Stepwise changes to a minibinder against TsaE

The target is the tRNA threonylcarbamoyladenosine biosynthesis protein TsaE from Porphyromonas.

Target sequence: MRLTLQSLADLPRIAQEVHTRLADYPVIALQGDLGAGKTTLVHQLCRLDGASEEEVVNSPTFAIVNVYTTQSDDTIYHIDCYRLENLADADQIGLAEYIRSGARCYIEWPDVIAPLLPEDTAVIHIEAQPDGSRLLTLLTE

Starting binder sequence: QPARLPLLPNEVEILVRPPRRDDPSRLRVVNVDLSDPGRSIEERIEEIAREARVSVSAFSDEQLATLRRSLRGHRNIYLFDLP

Modelled complex:
Amino acid sequence: MRLTLQSLADLPRIAQEVHTRLADYPVIALQGDLGAGKTTLVHQLCRLDGASEEEVVNSPTFAIVNVYTTQSDDTIYHIDCYRLENLADADQIGLAEYIRSGARCYIEWPDVIAPLLPEDTAVIHIEAQPDGSRLLTLLTE
Amino acid sequence: QPARLPLLPNEVEILVRPPRRDDPSRLRVVNVDLSDPGRSIEERIEEIAREARVSVSAFSDEQLATLRRSLRGHRNIYLFDLP
């Protein structure tokens, strides 16, 4: 499935569509180049999952893991693997436990930890277009 | 090492990767309980450096600013690659 984010003004609408279509996928991997908008989309999705605005605004932008708690005491993990060098780093951090917890997990830069991903992981691919828009491709196989 | 436990409330985990010059890079893990009011941010930075077996001066000014933000509270795991 493909969605076009024409500008940042469309982000609330597009994020709601993504959130609705991926509601049954606890683990969601995000692919795309640096600056494609992965973190911005993840923050919107976390808010839609019930993370407070204060938690999202106060989260460190370069953390490997940010942990959000909803009002219903559900946990959301935002994992950014950009700075991991190898799977051994992920093992030392214990990323497998977060990914397999049953909590919603948004994972940026998933390739280095591909062996840890569940078979039914949903993928969001974000591609910047020459006109400045973003093409989002949702893969749910 | 045994299965890792989830972060506790008010806990941050600071990962330090020393320069690769002498040894293969391996993460040095420091867990910090932010609920303890007996320590200043600067005391925590010195303790993190000691536990990670690095000098505070090995962190850049930008990294120290980031470390201070991480230590002000929000459950996170943060990695510092030392130059």
């Amino acid at each position: 499935m493909r969605l076009t984010l024409q500008s940042l003004a469309d982000l609330p609408r597009i994020a709601q569509e993504v959130h609705t279509r991926l509601a049954d996928y606890p683990v969601i991997a995000l692919q795309g180049d640096l600056g494609a908008g992965k973190t911005t989309l993840v923050h919107q999705l976390c808010r839609l999952d019930g993370a407070s605005e204060e938690e999202v605004v106060n989260s460190p932008t370069f953390a490997i893991v940010n942990v959000y708690t909803t009002q219903s005491d559900d946990t959301i993990y935002h994992i950014d693997c950009y700075r991991l060098e190898n799977l051994a780093d992920a093992d030392q951090i214990g990323l497998a436990e977060y990914i397999r917890s049953g909590a919603r997990c948004y994972i940026e830069w998933p390739d280095v930890i591909a062996p840890l991903l569940p078979e039914d992981t949903a993928v969001i691919h974000i591609e910047a277009q020459p006109d400045g828009s973003r093409l989002l491709t949702l893969l749910t196989e | 090492q045994p299965a890792r436990l989830p972060l506790l409330p008010n806990e941050v985990e600071i990962l330090v990767r020393p320069p690769r010059r002498d040894d293969p890079s391996r993460l040095r893990v420091v867990n910090v309980d932010l609920s303890d009011p007996g320590r200043s941010i600067e005391e925590r930075i010195e303790e993190i450096a000691r536990e990670a077996r690095v000098s505070v001066s090995a962190f850049s000014d930008e990294q120290l600013a980031t470390l201070r933000r991480s230590l002000r509270g929000h459950r996170n795991i943060y990695l510092f690659d030392l130059p």

All structures and effects on binding described here are computed, and none has been tested by experiment.

Step 1 changes two binder loop residues, L27R+R75A. L27 rests against target D89, Q92 and I93, and its backbone hydrogen-bonds to Q92. R75 lies against target V67 and pairs with its backbone. For this variant, the interface is predicted to bind much worse. No reliable bound arrangement emerges, so the new contacts are unknown. A charge beside I93 or the shortened side chain at V67 could be responsible. The starting binder remains the working design.

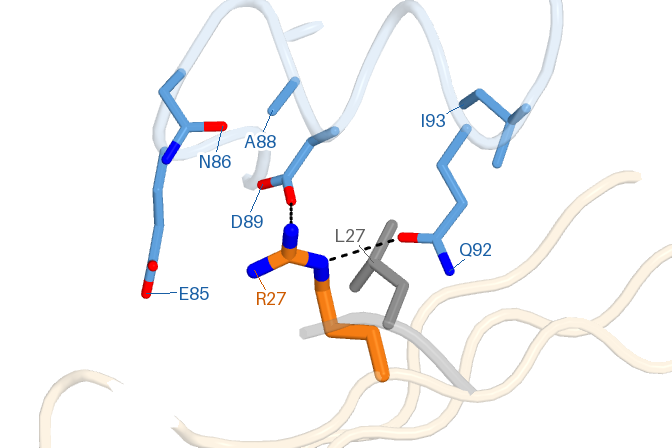
L27R near target D89, Q92 and I93, with the old side chain gray, the new one orange and target residues blue. The close-ups each come from a single predicted structure, whose polar contacts are dashed; the text goes by what most predictions agree on, which may be fewer bonds.

Step 2 is E13D+I41V. E13, in the binder's first strand, grazes target I93, while I41, in its first helix, makes no lasting contact. The pair is likely beneficial for binding relative to the working design, and is kept. Neither new residue holds the target. Elsewhere, binder P6 meets target E97, S25 hydrogen-bonds to Q92, and R26 forms a salt bridge with E85. Binder D81 also no longer sits near the like charge of E85. The benefit may come indirectly, from a better seating of the binder.

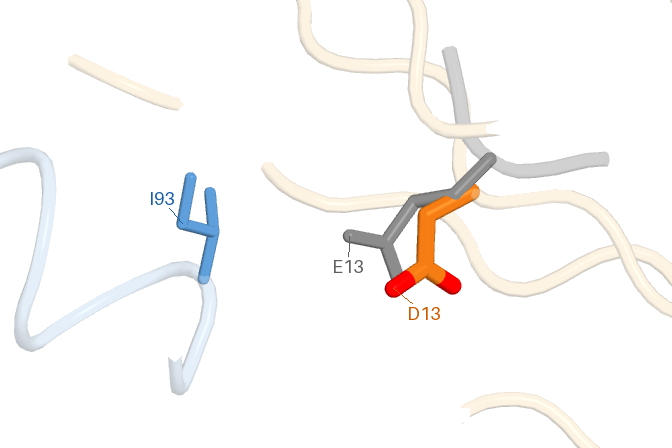
E13D beside target I93.

Step 3 is L27P+Y78L. L27 now covers target D89 and I93, and Y78, in the binder's third strand, lies against target P60, F62 and A63. The pair is predicted to weaken binding greatly. P27 retains only the backbone bond to Q92, and L78 reaches only A63. Binder S25 and R26 lose their polar links. The binder's second helix gains contacts with P60 and F62, apparently too little to offset the reduced packing at both changed sites.

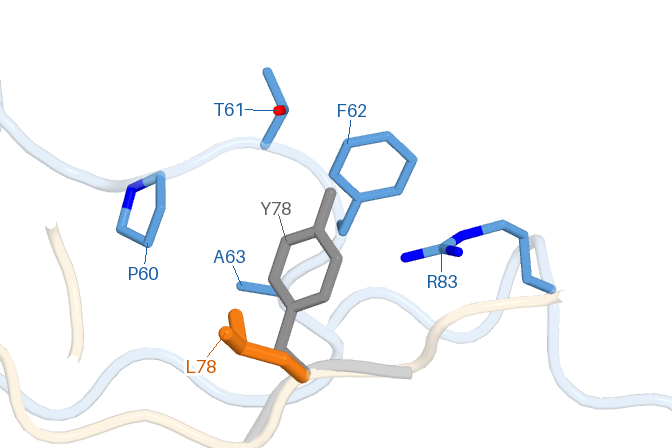
Y78L among target P60, F62 and A63.

Step 4 changes the binder loops with R26Y+R75V. R26 pairs with the charge of target E85, and R75 lies on V67 while hydrogen-bonding to T69. The modelled interface binds much worse, with no dependable placement of the binder. Tyrosine cannot form the salt bridge and valine has no side-chain donor for T69, so either loss may matter.

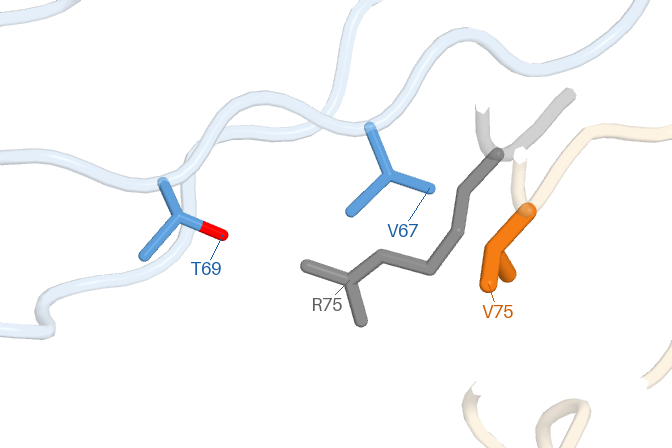
R75V beside target V67 and T69.

Step 5 is P2S+S25A, also in binder loops. P2 has no lasting contact, and S25 hydrogen-bonds to target Q92. The pair is likely very detrimental to binding. Neither new residue engages the target. The missing serine hydroxyl or a more flexible N-terminus may contribute, though the contacts hardly explain so large a drop.

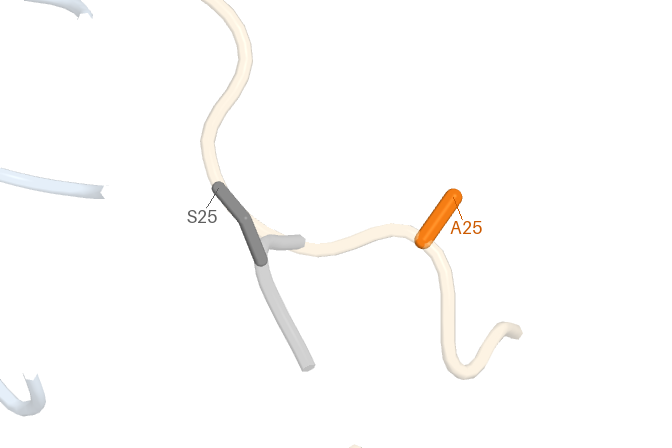
S25A, with the old binder overlaid on the new pose and no target residue near enough to draw.

Step 6 is R75K+Y78L, replacing the binder arginine at target V67 and T69 and the tyrosine at P60, F62 and A63. The pair is predicted to weaken binding. K75 lies on V67 and pairs with its backbone, but lacks the T69 bond. L78 touches P60 and A63, leaving F62 to binder E62, Q63 and F80, and the S25 bond to Q92 disappears. Both Y78L variants lose this position's contact with F62, hinting that the larger ring spans the target loop better.

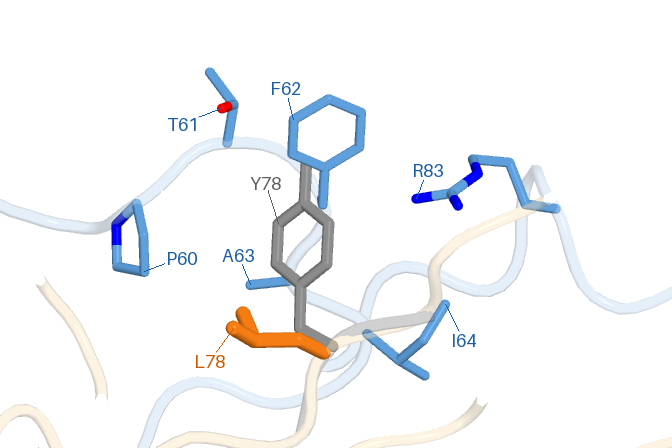
Y78L against the target segment from P60 to I64.

Step 7 is N76F+I77L+Y78F+F80W, in and just before the binder's third strand. N76 skims target P60, V65 and N66. I77 pairs with the backbone of I64 and V65 and touches V65 and Y98. Y78 covers P60, F62 and A63, and F80 grazes R83. For this variant, the interface is expected to bind much worse, and no trustworthy complex forms. Added bulk, or the loss of a strand-favoring branched residue at 77, might disturb the backbone pairing.

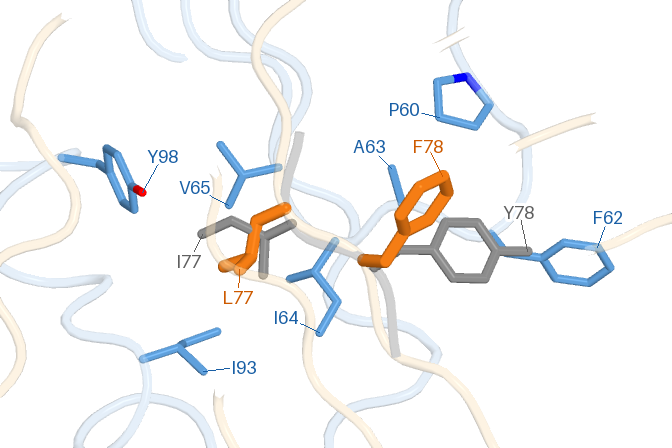
I77L and Y78F near target P60, F62, I64, V65 and Y98.

Step 8 is P24L+L27R+H74Q+R75H, all in binder loops. The P24 backbone bonds to target N86, L27 holds D89, Q92 and I93, H74 has no stable contact at this point, and R75 holds V67 and T69. The set is likely very detrimental relative to the working design. The binder's position is uncertain. As in step 1, both 27 and 75 change, which casts suspicion on them without separating their effects.

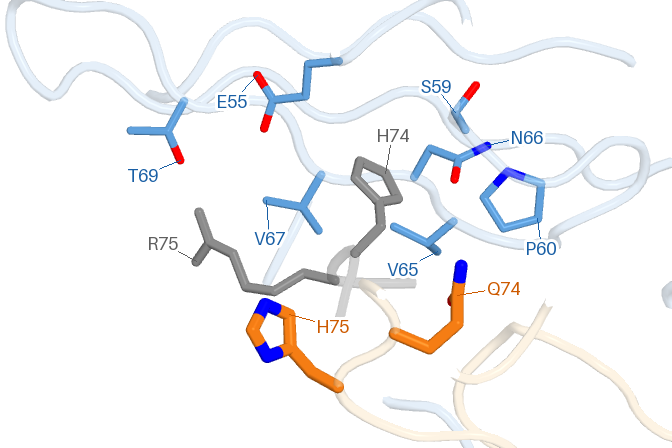
R75H and H74Q near target N66, V67 and T69, with the variant overlaid on the earlier design's pose.

Step 9 is P24N+L27K+I77F+L79V. Binder P24 and L27 engage target N86 and the D89 to I93 stretch, and I77 pairs with I64 and V65. L79, in the same binder strand, lies against I64 and R83 and bonds to R83 through its backbone. The set is predicted to weaken binding greatly, again without a credible bound pose. Lysine may suit I93 poorly, while the resized strand residues may misfit around I64 and V65.

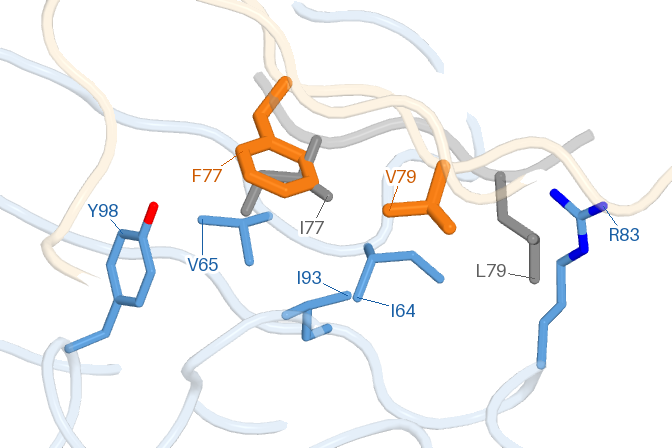
I77F and L79V near target I64, V65 and R83, with the variant overlaid on the earlier design's pose.

Step 10 is L7D+R17P+L27P+H74E. The backbone of binder loop residue L7 bonds to target Y98. R17, in the first strand, forms salt bridges with E85 and D89 and bonds to the R83 backbone. L27 sits on D89 and I93, and H74 is free of the target. The computed interface binds much worse, and its contacts cannot be read reliably. Removing a positive charge and adding acids plausibly disfavors this acidic surface, and proline may also distort the strand.

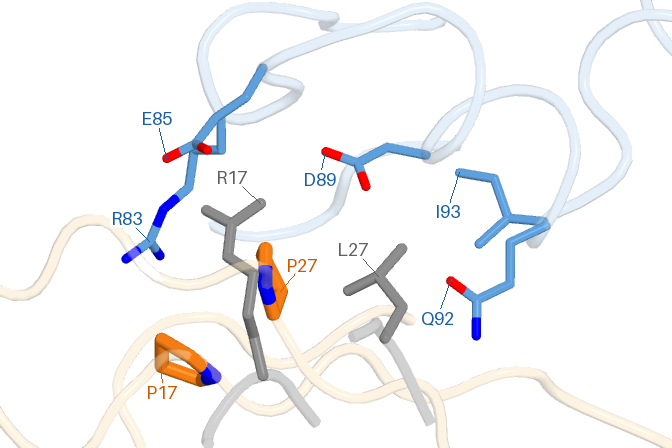
R17P and L27P near target E85, D89, Q92 and I93.

Step 11 is P2L+P6F, in the binder's N-terminal loop. P2 makes no regular contact, while P6 nestles against target E97 and Y98. The pair is likely very detrimental to binding. No convincing complex results. The prolines may hold this loop in shape, or phenylalanine may be too large for the site.

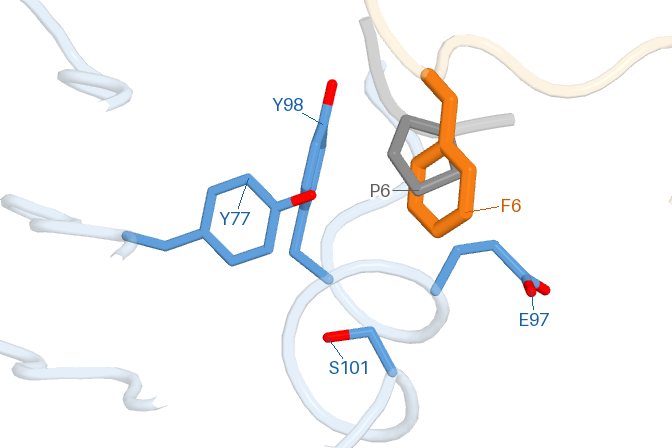
P6F near target Y77, E97 and Y98.

Step 12 is L15V+I77V, in the binder's first and third strands. L15 touches target I93, while I77 pairs with I64 and V65 and touches V65 and Y98. The pair is predicted to improve binding and joins the working design. V15 still meets I93. V77 keeps the backbone pairing and now rests on I64 and V65. Binder R20 takes over the E85 salt bridge from R26, and N76 settles against target N66. The S25 bond to Q92 is lost, so it appears dispensable here. Valine favors strands, and its smaller size may permit a closer fit.

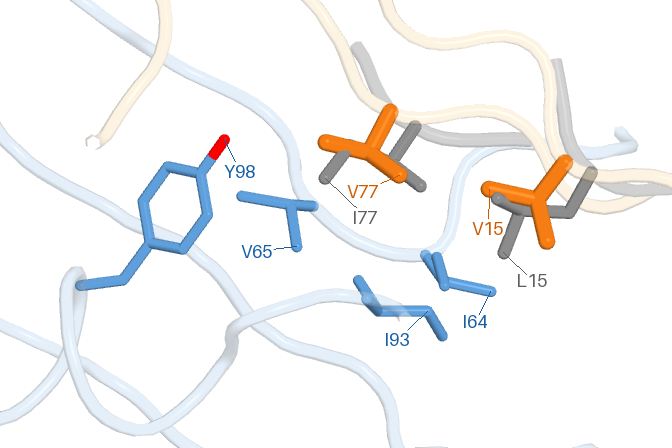
I77V and L15V among target I64, V65, I93 and Y98.

Step 13 is P6L+R17L. Binder P6 lies on target E97 and Y98, and R17 links R83, E85 and D89. For this variant, the interface is predicted to bind much worse. Neither leucine stays in contact, and the N-terminal loop also loses its hold on target G94 and Y98. Binder R26 picks up salt bridges to E85 and D89. That replacement charge seems insufficient when the N-terminal contacts are gone too.

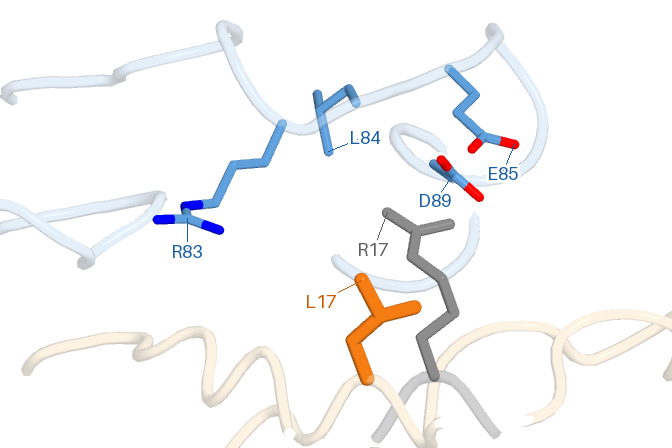
R17L near target R83, E85 and D89.

Step 14 is L7F+D81N. The binder's L7 backbone bonds to target Y98, and D81, in the third strand, forms a salt bridge with R83. The pair is likely detrimental relative to the working design. F7 leans on Y98 without the backbone bond, and N81 only brushes R83. Binder P6 leaves E97, and R17 loses its bond to the R83 backbone. New contacts, including binder L5 on target Y77, apparently do not repay these losses.

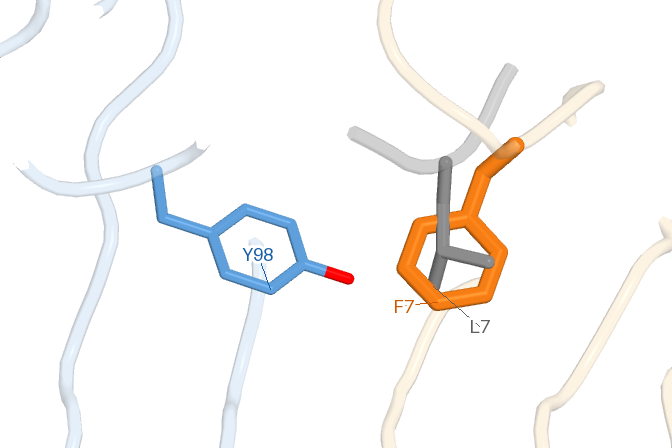
L7F beside target Y98.

Step 15 is S70A+L71V, in the binder's second helix, where neither residue has a steady contact with the target. The pair is predicted to improve binding and is carried forward. A70 and V71 also stay clear of the target, and binder N76 loses its contacts with N66. The contacts do not explain the gain, which may arise in the binder's own packing.

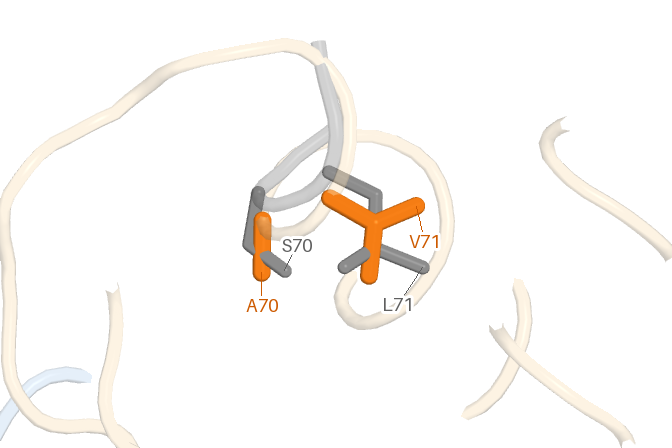
S70A and L71V, with no target residue near enough to draw.

Step 16 is L7F+N76E. Binder L7 bonds through its backbone to target Y98, and N76, just before the third strand, bonds to the V67 backbone. The modelled interface binds much worse. F7 moves to V67, E76 lies against P60 and N66, and binder R20 loses its salt bridge to E85. As in step 14, the bond to Y98 vanishes, suggesting that phenylalanine displaces the loop. Glutamate also lacks asparagine's side-chain hydrogen-bond donor.

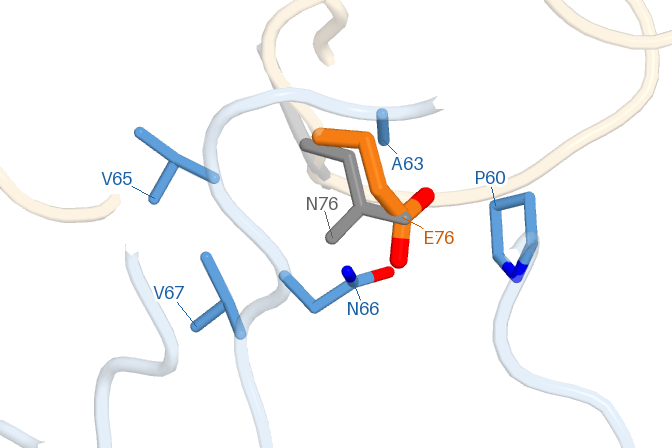
N76E near target P60, N66 and V67.

Step 17 is A3P+N31R+E46A+A58D. A3, in the binder's N-terminal loop, just reaches target E97. N31 in the second strand, E46 in the first helix and A58 in a loop have no lasting contacts. The set is likely beneficial for binding and is kept. P3 rests against E97, R31 grazes Y98, and binder R4 gains a bond to the Q92 backbone. A46 and D58 remain off the interface. A stiffer N-terminal loop is one possible reason, but no single change can be credited.

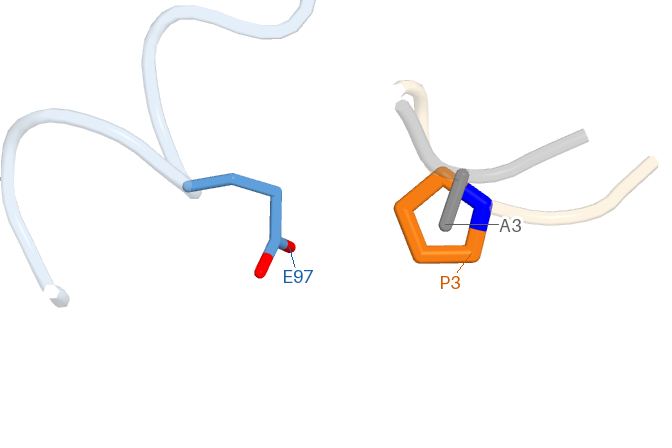
A3P beside target E97.

The best design carries the changes from steps 2, 12, 15 and 17. It is predicted to bind far better than the starting binder, with a confidently modelled interface.

Final binder sequence: QPPRLPLLPNEVDIVVRPPRRDDPSRLRVVRVDLSDPGRSVEERIAEIAREARVSVSDFSDEQLATLRRAVRGHRNVYLFDLP

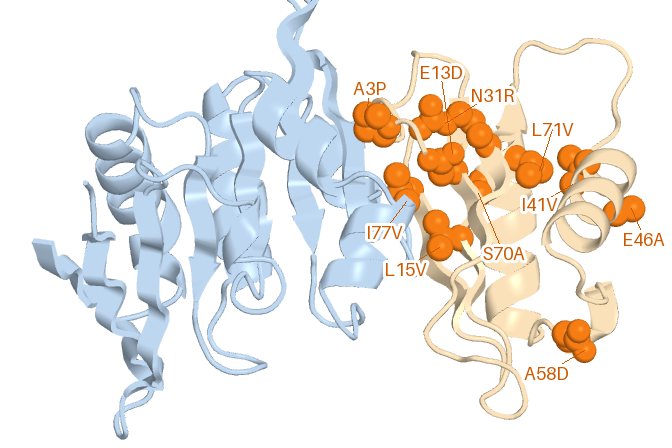
The whole final complex, with the target pale blue, the binder pale orange and side chains that differ from the start as orange spheres.

The predictions favor a binder strand that pairs with the target backbone at F62, I64 and V65. It carries a small branched residue at 77, a tyrosine at 78 across P60, F62 and A63, a leucine at 79, and an acid at 81 facing R83. Just before it, R75 and N76 supply hydrogen bonds to target T69 and V67, while the binder's second helix also covers F62.

On the target's other patch, the predictions favor binder R17 against acidic E85 and D89, with nonpolar V15 and L27 on I93. Prolines at binder 3 and 6 suit target E97 and Y98, and L7 is compatible with the backbone bond to Y98.

The modelled results argue against charge or proline at binder 27, replacing R17, R75 or P6, leucine at 78, and aromatic bulk at 7 or 77. Every change was made alongside others, so each of these preferences is an inference from combinations.